Fitting a minibinder to a mycobacterial TetR family regulator

A tryptophan on a loop marks one end of this binding site, on a TetR family transcriptional regulator from Mycobacterium. Beside it, the target's helices mix hydrophobic and acidic side chains. A 69-residue minibinder lays three strands across this surface.

Target sequence: MSNVLDAISTEHRPVIEQELENRNPALFDELRRTEKPTNEQSDAVIDLLSDALMKTFGPDWVPNDYGLKIERAIDAYLETWPIYR

Starting binder: SNAARLQHVKVVLEPNPSGPGGYVLPLVAVDEKGIRRGMVEADSVEEAKAKVAEQFPDVAEAVAEKLDQ

Predicted complex (target, then binder):
Amino acid sequence: MSNVLDAISTEHRPVIEQELENRNPALFDELRRTEKPTNEQSDAVIDLLSDALMKTFGPDWVPNDYGLKIERAIDAYLETWPIYR
Amino acid sequence: SNAARLQHVKVVLEPNPSGPGGYVLPLVAVDEKGIRRGMVEADSVEEAKAKVAEQFPDVAEAVAEKLDQ
Repeated sequence: MSNVLDAISTEHRPVIEQELENRNPALFDELRRTEKPTNEQSDAVIDLLSDALMKTFGPDWVPNDYGLKIERAIDAYLETWPIYR
Repeated sequence: SNAARLQHVKVVLEPNPSGPGGYVLPLVAVDEKGIRRGMVEADSVEEAKAKVAEQFPDVAEAVAEKLDQ
């Protein structure tokens, strides 16, 4: 079974998995058992990545290098799993 | 339909590290185009909302809603 995270580009998947493991391991486990995310699951992923991104802002309010990886990973997630409401 | 819709906004109101009083408001917005980030400086929450409405009109309502929480 291909899970939610397997569909994401291999370049961007590691940062998503790292933040899930660190910040919401229960959601990480859910996504590994799920072929397609719900809107609620996707909202939770974007929320935790956005939080992580904001913590990378320096005094000039620009992301550091890790934050740029998070930014690209958010784009990759949404390219894979668009949220339609 | 693939029409653009704002999916998510996150804002934080922080004390301005560069001076006494005032705030900075970094923001992150996500829609079909991907992620967008910005920042405004303001002396009050009302001023922050006004600047967001002027500089980032597409997210102004969502930002105001978050700040009222």

Nothing here is measured in a lab: every structure and outcome is a computed prediction. Each variant mutates the parent, the best binder so far, and is compared with it.

Problem: The binder's Lys10, on the first strand, forms salt bridges with the target's Asp47 and Asp51 and touches Ser50 and Met54. Val30, on the second strand, rests on the target's Ile46, Ile74 and Leu78. Claim: K10N with V30T improves predicted binding. Agree or disagree?

Solution: Agree, by a wide margin, and this becomes the parent. Asn10 hydrogen-bonds to the target's Ser50, Asp51 and Asp47 backbone, while Thr30 keeps only Leu78. The binder's His8 gains a hydrogen bond to Asp47, and its Lys66 a salt bridge. This polar network may explain the gain, though neither mutation is tested alone.

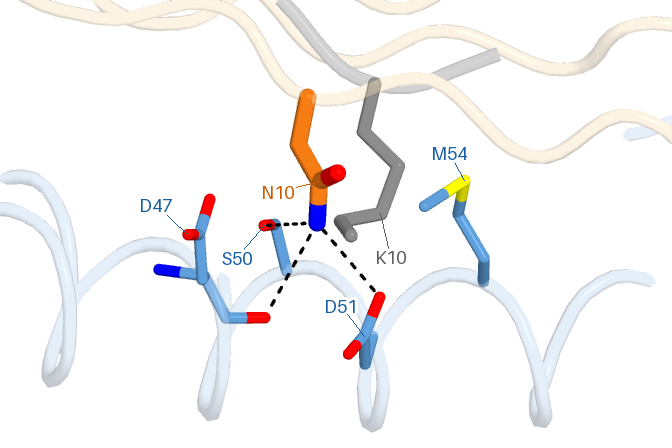
K10N, with the old side chain gray, the new one orange, and target residues Asp47, Ser50, Asp51 and Met54 blue. These views use one predicted model apiece and draw its polar contacts as dashes; only those that persist from model to model count as bonds in the text.

Problem: Gly34, in a binder loop, just grazes the target's Asp75. Up, down or flat: predicted binding after G34P?

Solution: Sharply down, so the parent stays. The variant cannot be placed reliably on the target. Glycine allows backbone angles that proline forbids, and the loop may need them.

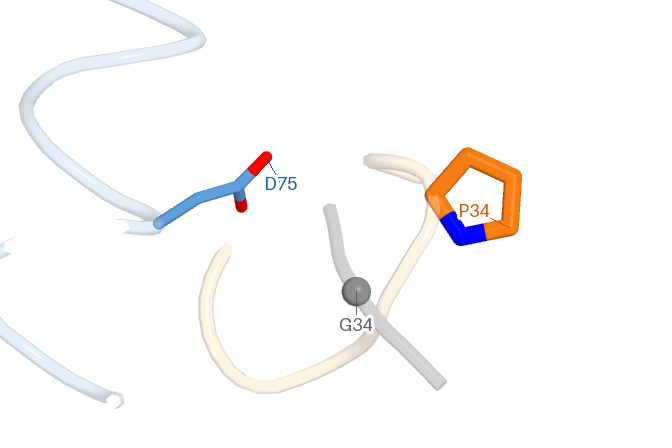
G34P beside the target's Asp75.

Problem: The binder's Val12, on the first strand, touches the target's Met54. Ile35, on the third, lies against the target's Glu71, Ile74 and Asp75. Compared with the parent, does V12M with I35T improve modelled binding?

Solution: Yes, and both mutations carry forward. Met12 reaches the target's Lys55 as well as Met54. Thr35 gives up Ile74 but hydrogen-bonds to Asp75 through backbone and side chain. Either the longer reach or a hydroxyl suited to the acid could be responsible.

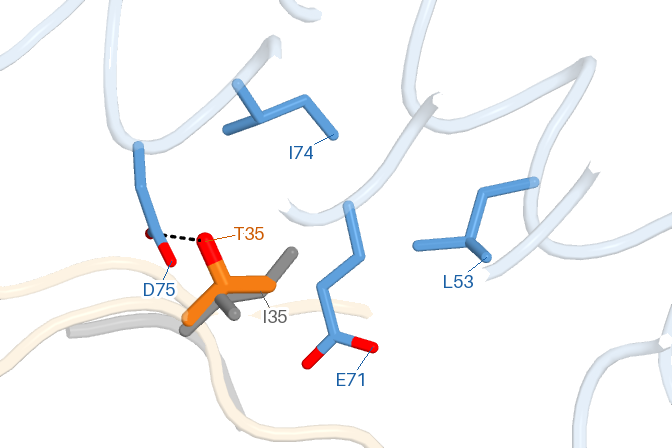
I35T among the target's Leu53, Glu71, Ile74 and Asp75.

Problem: Arg37, on the binder's third strand, leans on the target's Phe57 and Pro63 and forms a salt bridge with Glu71. Would R37N make a better predicted binder?

Solution: Probably not; it looks unchanged, and Arg37 stays. Asn37 keeps Phe57 and hydrogen-bonds to Glu71, suggesting that a neutral partner serves this acid about as well.

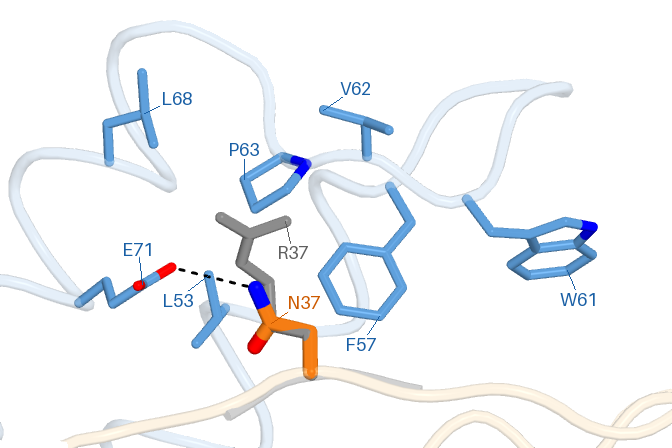
R37N near the target's Phe57, Pro63 and Glu71.

Problem: The binder's Asn10 hydrogen-bonds to the target's Asp47, Ser50 and Asp51, and its Thr35 to Asp75. Claim: reverting both, with N10K and T35I, improves predicted binding. Agree or disagree?

Solution: Disagree; it is predicted to bind far worse, and the parent stands. Lys10 forms a salt bridge with Asp47 and Ile35 regains the target's Ile74, but the old side chains' hydrogen bonds vanish. Those bonds may be worth more than added charge and hydrophobic contact, though the blame cannot be divided.

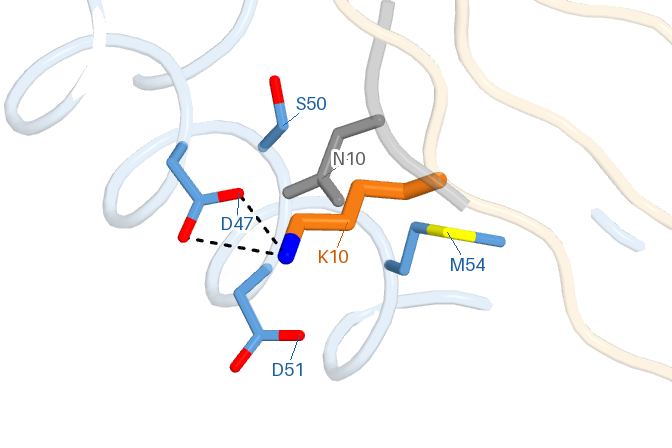
N10K with the target's Asp47, Ser50, Asp51 and Met54.

Problem: Met39, on the binder's third strand, rests against the target's loop tryptophan, Trp61. Does M39E send computed binding up, down or nowhere?

Solution: Nowhere much, so Met39 remains. Glu39 still touches Trp61, perhaps because its carbon stem can stand in for methionine's.

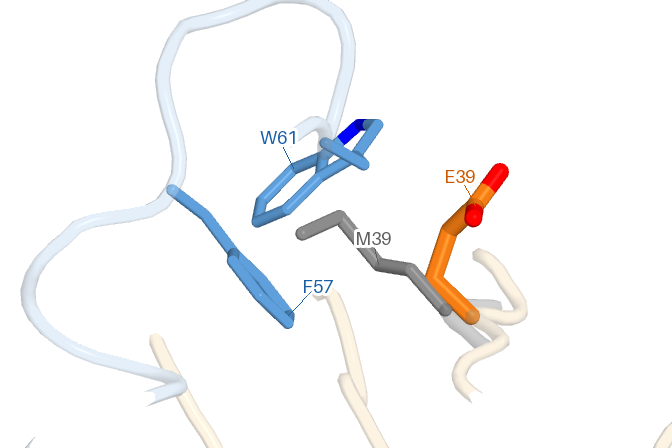
M39E beside the target's Phe57 and Trp61.

Problem: Gln7, on the binder's first strand, touches the target's Leu78 and Pro82, hydrogen-bonds to the Ile83 backbone, and bonds through its own backbone to Arg85. Is Q7L predicted to bind better than the parent?

Solution: No, it falls far behind and is dropped. Leu7 touches only Leu78, and the binder's His8, Asn10 and Met12 also lose contacts. Glutamine's amide probably helps pin the end of the target chain, which leucine's side chain cannot hydrogen-bond to.

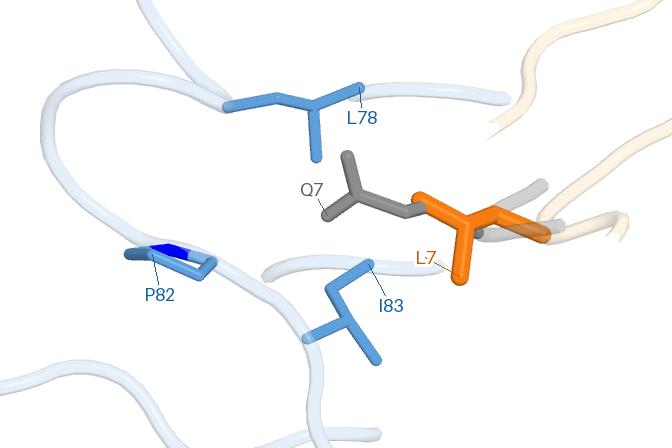
Q7L with the target's Leu78, Pro82 and Ile83.

Problem: Pro26, on the binder's second strand, contacts the target's Met54 and Phe57. Would P26L improve expected binding?

Solution: Probably, yes, and this is the new parent. Leu26 keeps both neighbours and extends to the target's Trp61. It likely fills this hydrophobic patch better, and may also suit a strand better than proline does.

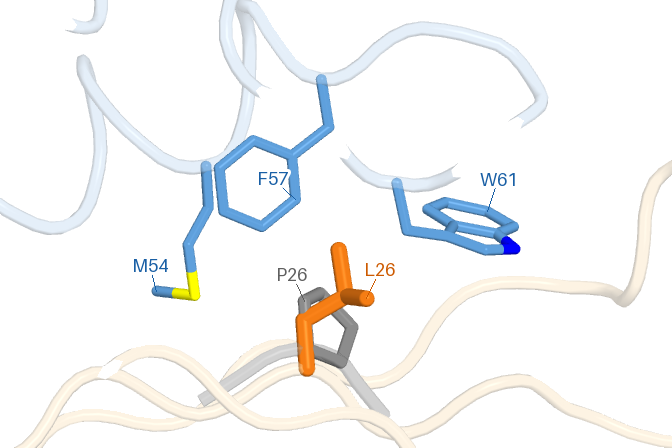
P26L against the target's Met54, Phe57 and Trp61.

Problem: The binder's Met12 now lies along the target's Asp51, Met54 and Lys55. Claim: M12K gives a better predicted binder. Agree or disagree?

Solution: Disagree; it is about equal, and Met12 is kept. Lys12 holds on to Met54, loses Lys55 and forms a salt bridge with Asp51. The charge pair may offset the lost packing.

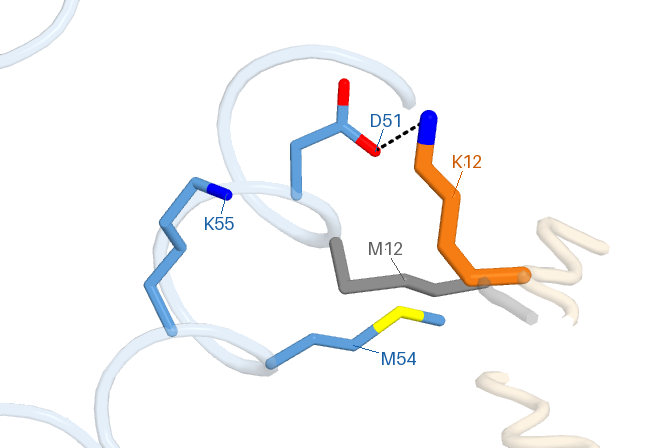
M12K by the target's Asp51, Met54 and Lys55.

Problem: The binder's Met12 touches the target's Asp51, Met54 and Lys55, while its Thr35 touches Glu71 and bonds to Asp75. Up, down or flat: modelled binding after M12Q with T35E?

Solution: Far down, and the parent stays. No dependable bound arrangement emerges, so there are no contacts to read. Glu35 might be repelled by the target's Glu71 and Asp75, but Gln12 could contribute too.

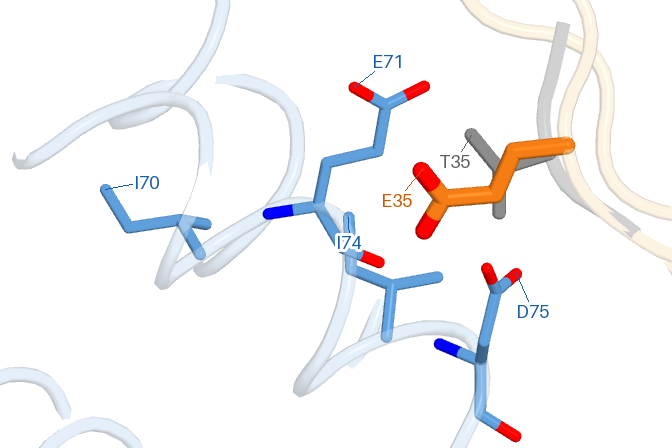
T35E, with the variant laid onto the parent's pose, near the target's Glu71, Ile74 and Asp75.

Problem: His8, on the binder's first strand, nestles against the target's Asp43, Ile46 and Asp47, hydrogen-bonding to Asp47. Relative to the parent, does H8Y improve predicted binding?

Solution: No, it declines steeply, so His8 stays. Tyr8 keeps Ile46 and bonds to Asp47, backbone included, but leaves Asp43, and the binder's Met12 slips off the target's Asp51. The larger ring may nudge the strand out of position.

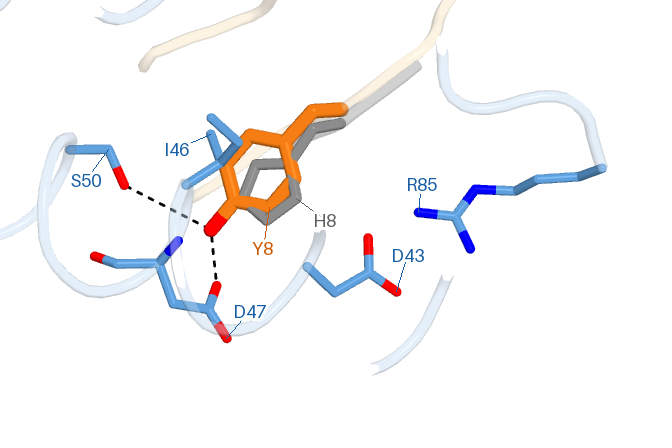
H8Y among the target's Asp43, Ile46, Asp47 and Ser50.

Problem: Lys66, on the binder's second helix, forms a salt bridge with the target's Asp47. Would K66T help predicted binding?

Solution: Probably not; it looks worse and is set aside. Thr66 makes no lasting contact, and the binder's Arg5 and Met12 lose the target's Tyr84 and Asp51, respectively. Reaching Asp47 from here seems to take a long, positive side chain.

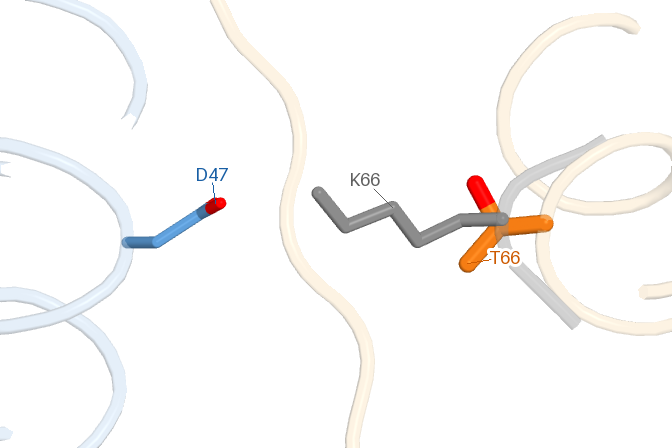
K66T with the target's Asp47.

Problem: The binder's Asn10 touches the target's Met54 and hydrogen-bonds to Ser50, Asp51 and the Asp47 backbone. Claim: N10L improves computed binding. Agree or disagree?

Solution: Disagree; it comes out far worse, with no trustworthy placement, and Asn10 stays. Leucine is close to asparagine in size but lacks its amide, which suggests that the hydrogen bonds are what matter here.

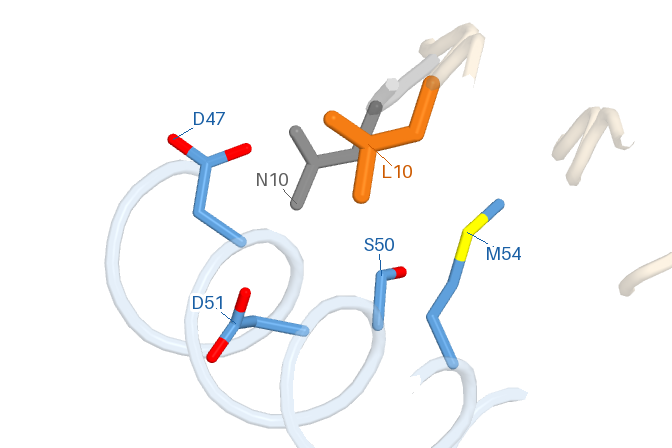
N10L facing the target's Asp47, Ser50, Asp51 and Met54.

Problem: The binder's Met12 contacts the target's Asp51, Met54 and Lys55, and its Thr30 contacts Leu78. Up, down or flat: predicted binding after M12Y with T30W?

Solution: Steeply down, and neither is kept. Tyr12 hydrogen-bonds to the target's Asp51 and Ser50 backbone, and Trp30 spreads over Ile46, Ser50, Ile74 and Leu78. Yet the binder's Asn10 loses its bonds to Asp47 and Ser50. One or both bulky rings may gain contacts at the expense of more valuable ones.

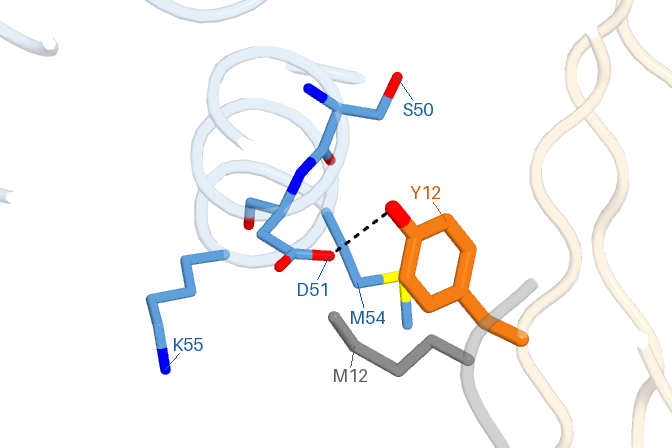
M12Y beside the target's Ser50, Asp51, Met54 and Lys55.

Problem: The binder's Thr35 meets the target's Glu71 and Asp75, and its Met39 meets Trp61. Does T35K with M39Q improve on the parent's modelled binding?

Solution: No, it drops greatly, and the parent remains. The complex is too uncertain for contacts to explain why. Since position 39 tolerates glutamate, Lys35 is the likelier cause despite the nearby acids, perhaps because it lacks threonine's short reach and hydroxyl.

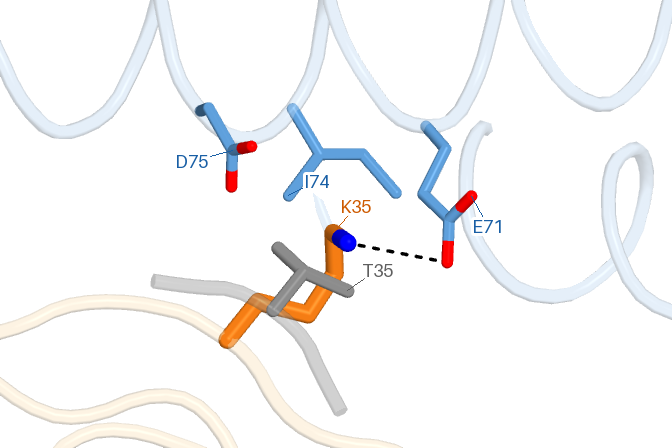
T35K near the target's Glu71, Ile74 and Asp75.

Problem: The binder's His8 sits against the target's Asp43, Ile46 and Asp47, while Val11, on the same binder strand, only brushes Met54. Would H8Y with V11I make a better predicted binder?

Solution: Probably not; it looks far worse and is discarded. Ile11 still hardly meets the target. Tyr8 bonds to the target's Asp47 and Ser50 but leaves Asp43, and the binder's Asn10, Met12 and Leu26 lose contacts. Tyrosine alone is already costly, so it probably drives this result.

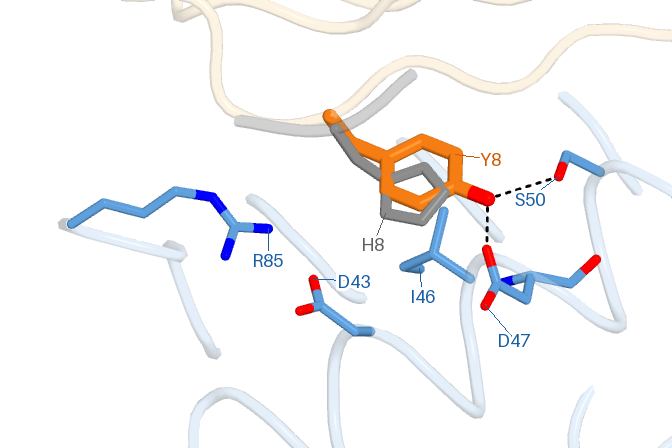
H8Y with the target's Asp43, Ile46, Asp47 and Ser50.

Problem: The binder's His8 offers packing against the target's Asp43, Ile46 and Asp47 as well as a hydrogen bond to Asp47. Claim: H8S improves expected binding. Agree or disagree?

Solution: Disagree; the prediction is far worse, and the parent holds. Ser8 keeps the hydrogen bond but none of the packing. The binder's Arg5 also loses the target's Tyr84, and its Gln7 loses Pro82 and Arg85 while settling against Ile83. The bond to Asp47 is apparently not enough.

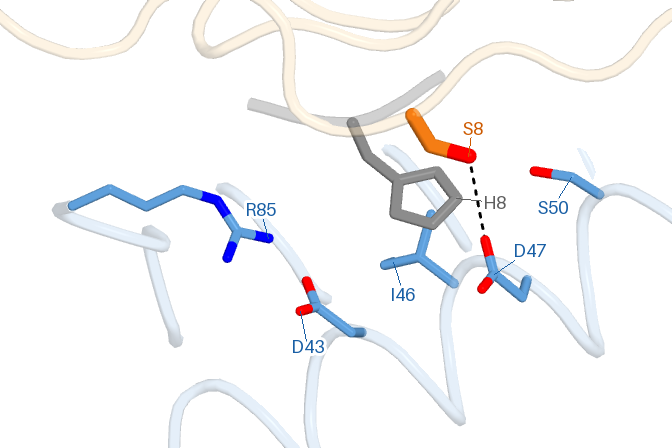
H8S near the target's Asp43, Ile46, Asp47 and Arg85.

Problem: The binder's His8 touches the target's Asp43, Ile46 and Asp47, and its Met12 touches Asp51, Met54 and Lys55. Up, down or flat: computed binding after H8W with M12V?

Solution: Far down, so neither carries forward. Trp8 bonds to Asp47 and reaches the target's Ser50 but misses Asp43, while Val12 keeps only Met54. The binder's Arg5 and Gln7 again lose contacts. A poor fit at position 8 would match the other replacements there, though Val12 may share the blame.

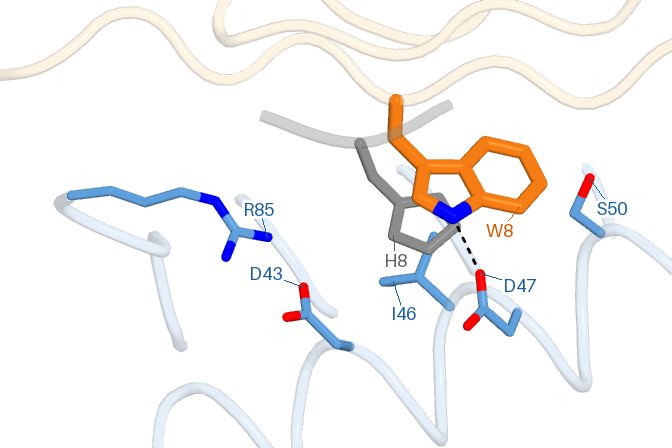
H8W among the target's Asp43, Ile46, Asp47 and Ser50.

The best design overall is the parent produced by P26L. It carries K10N, V12M, P26L, V30T and I35T, has a confidently modelled interface, and is predicted to bind far better than the start.

Final binder: SNAARLQHVNVMLEPNPSGPGGYVLLLVATDEKGTRRGMVEADSVEEAKAKVAEQFPDVAEAVAEKLDQ

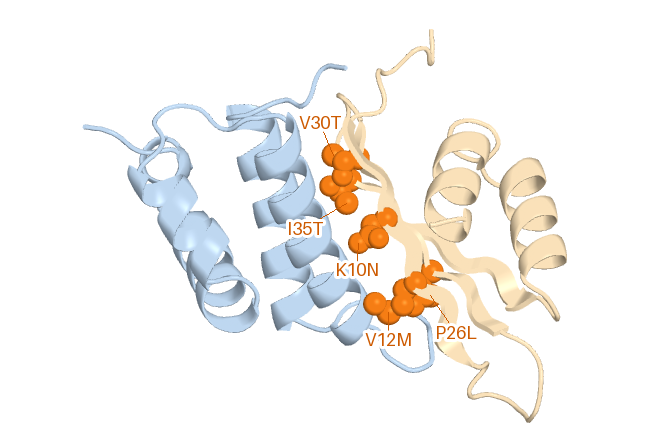
The whole final complex, with the target pale blue, the binder pale orange and side chains that differ from the start as orange spheres.

The predictions favor closely fitted polar side chains opposite the target's acids. On the binder, that means Asn10 bonding to Asp47, Ser50 and Asp51, His8 fitting against Asp43, Ile46 and Asp47, and Lys66 pairing with Asp47. The binder's Gln7 holds the target's tail around Ile83. Its small Thr30 by Leu78 and Thr35 by Asp75 also appear favored, although that evidence comes only from paired mutations.

At the target's hydrophobic patch of Met54, Phe57 and Trp61, the predictions favor leucine over proline at binder position 26. Binder positions 12, 37 and 39 allow some freedom, accepting lysine, asparagine and glutamate, respectively, with little change. They argue against leucine in place of the amides at 7 and 10, proline at 34, and serine or larger rings at 8. Less certainly, they also disfavor a charge at 35 and bulky rings at 12 and 30 together, where extra contacts come at the cost of established hydrogen bonds.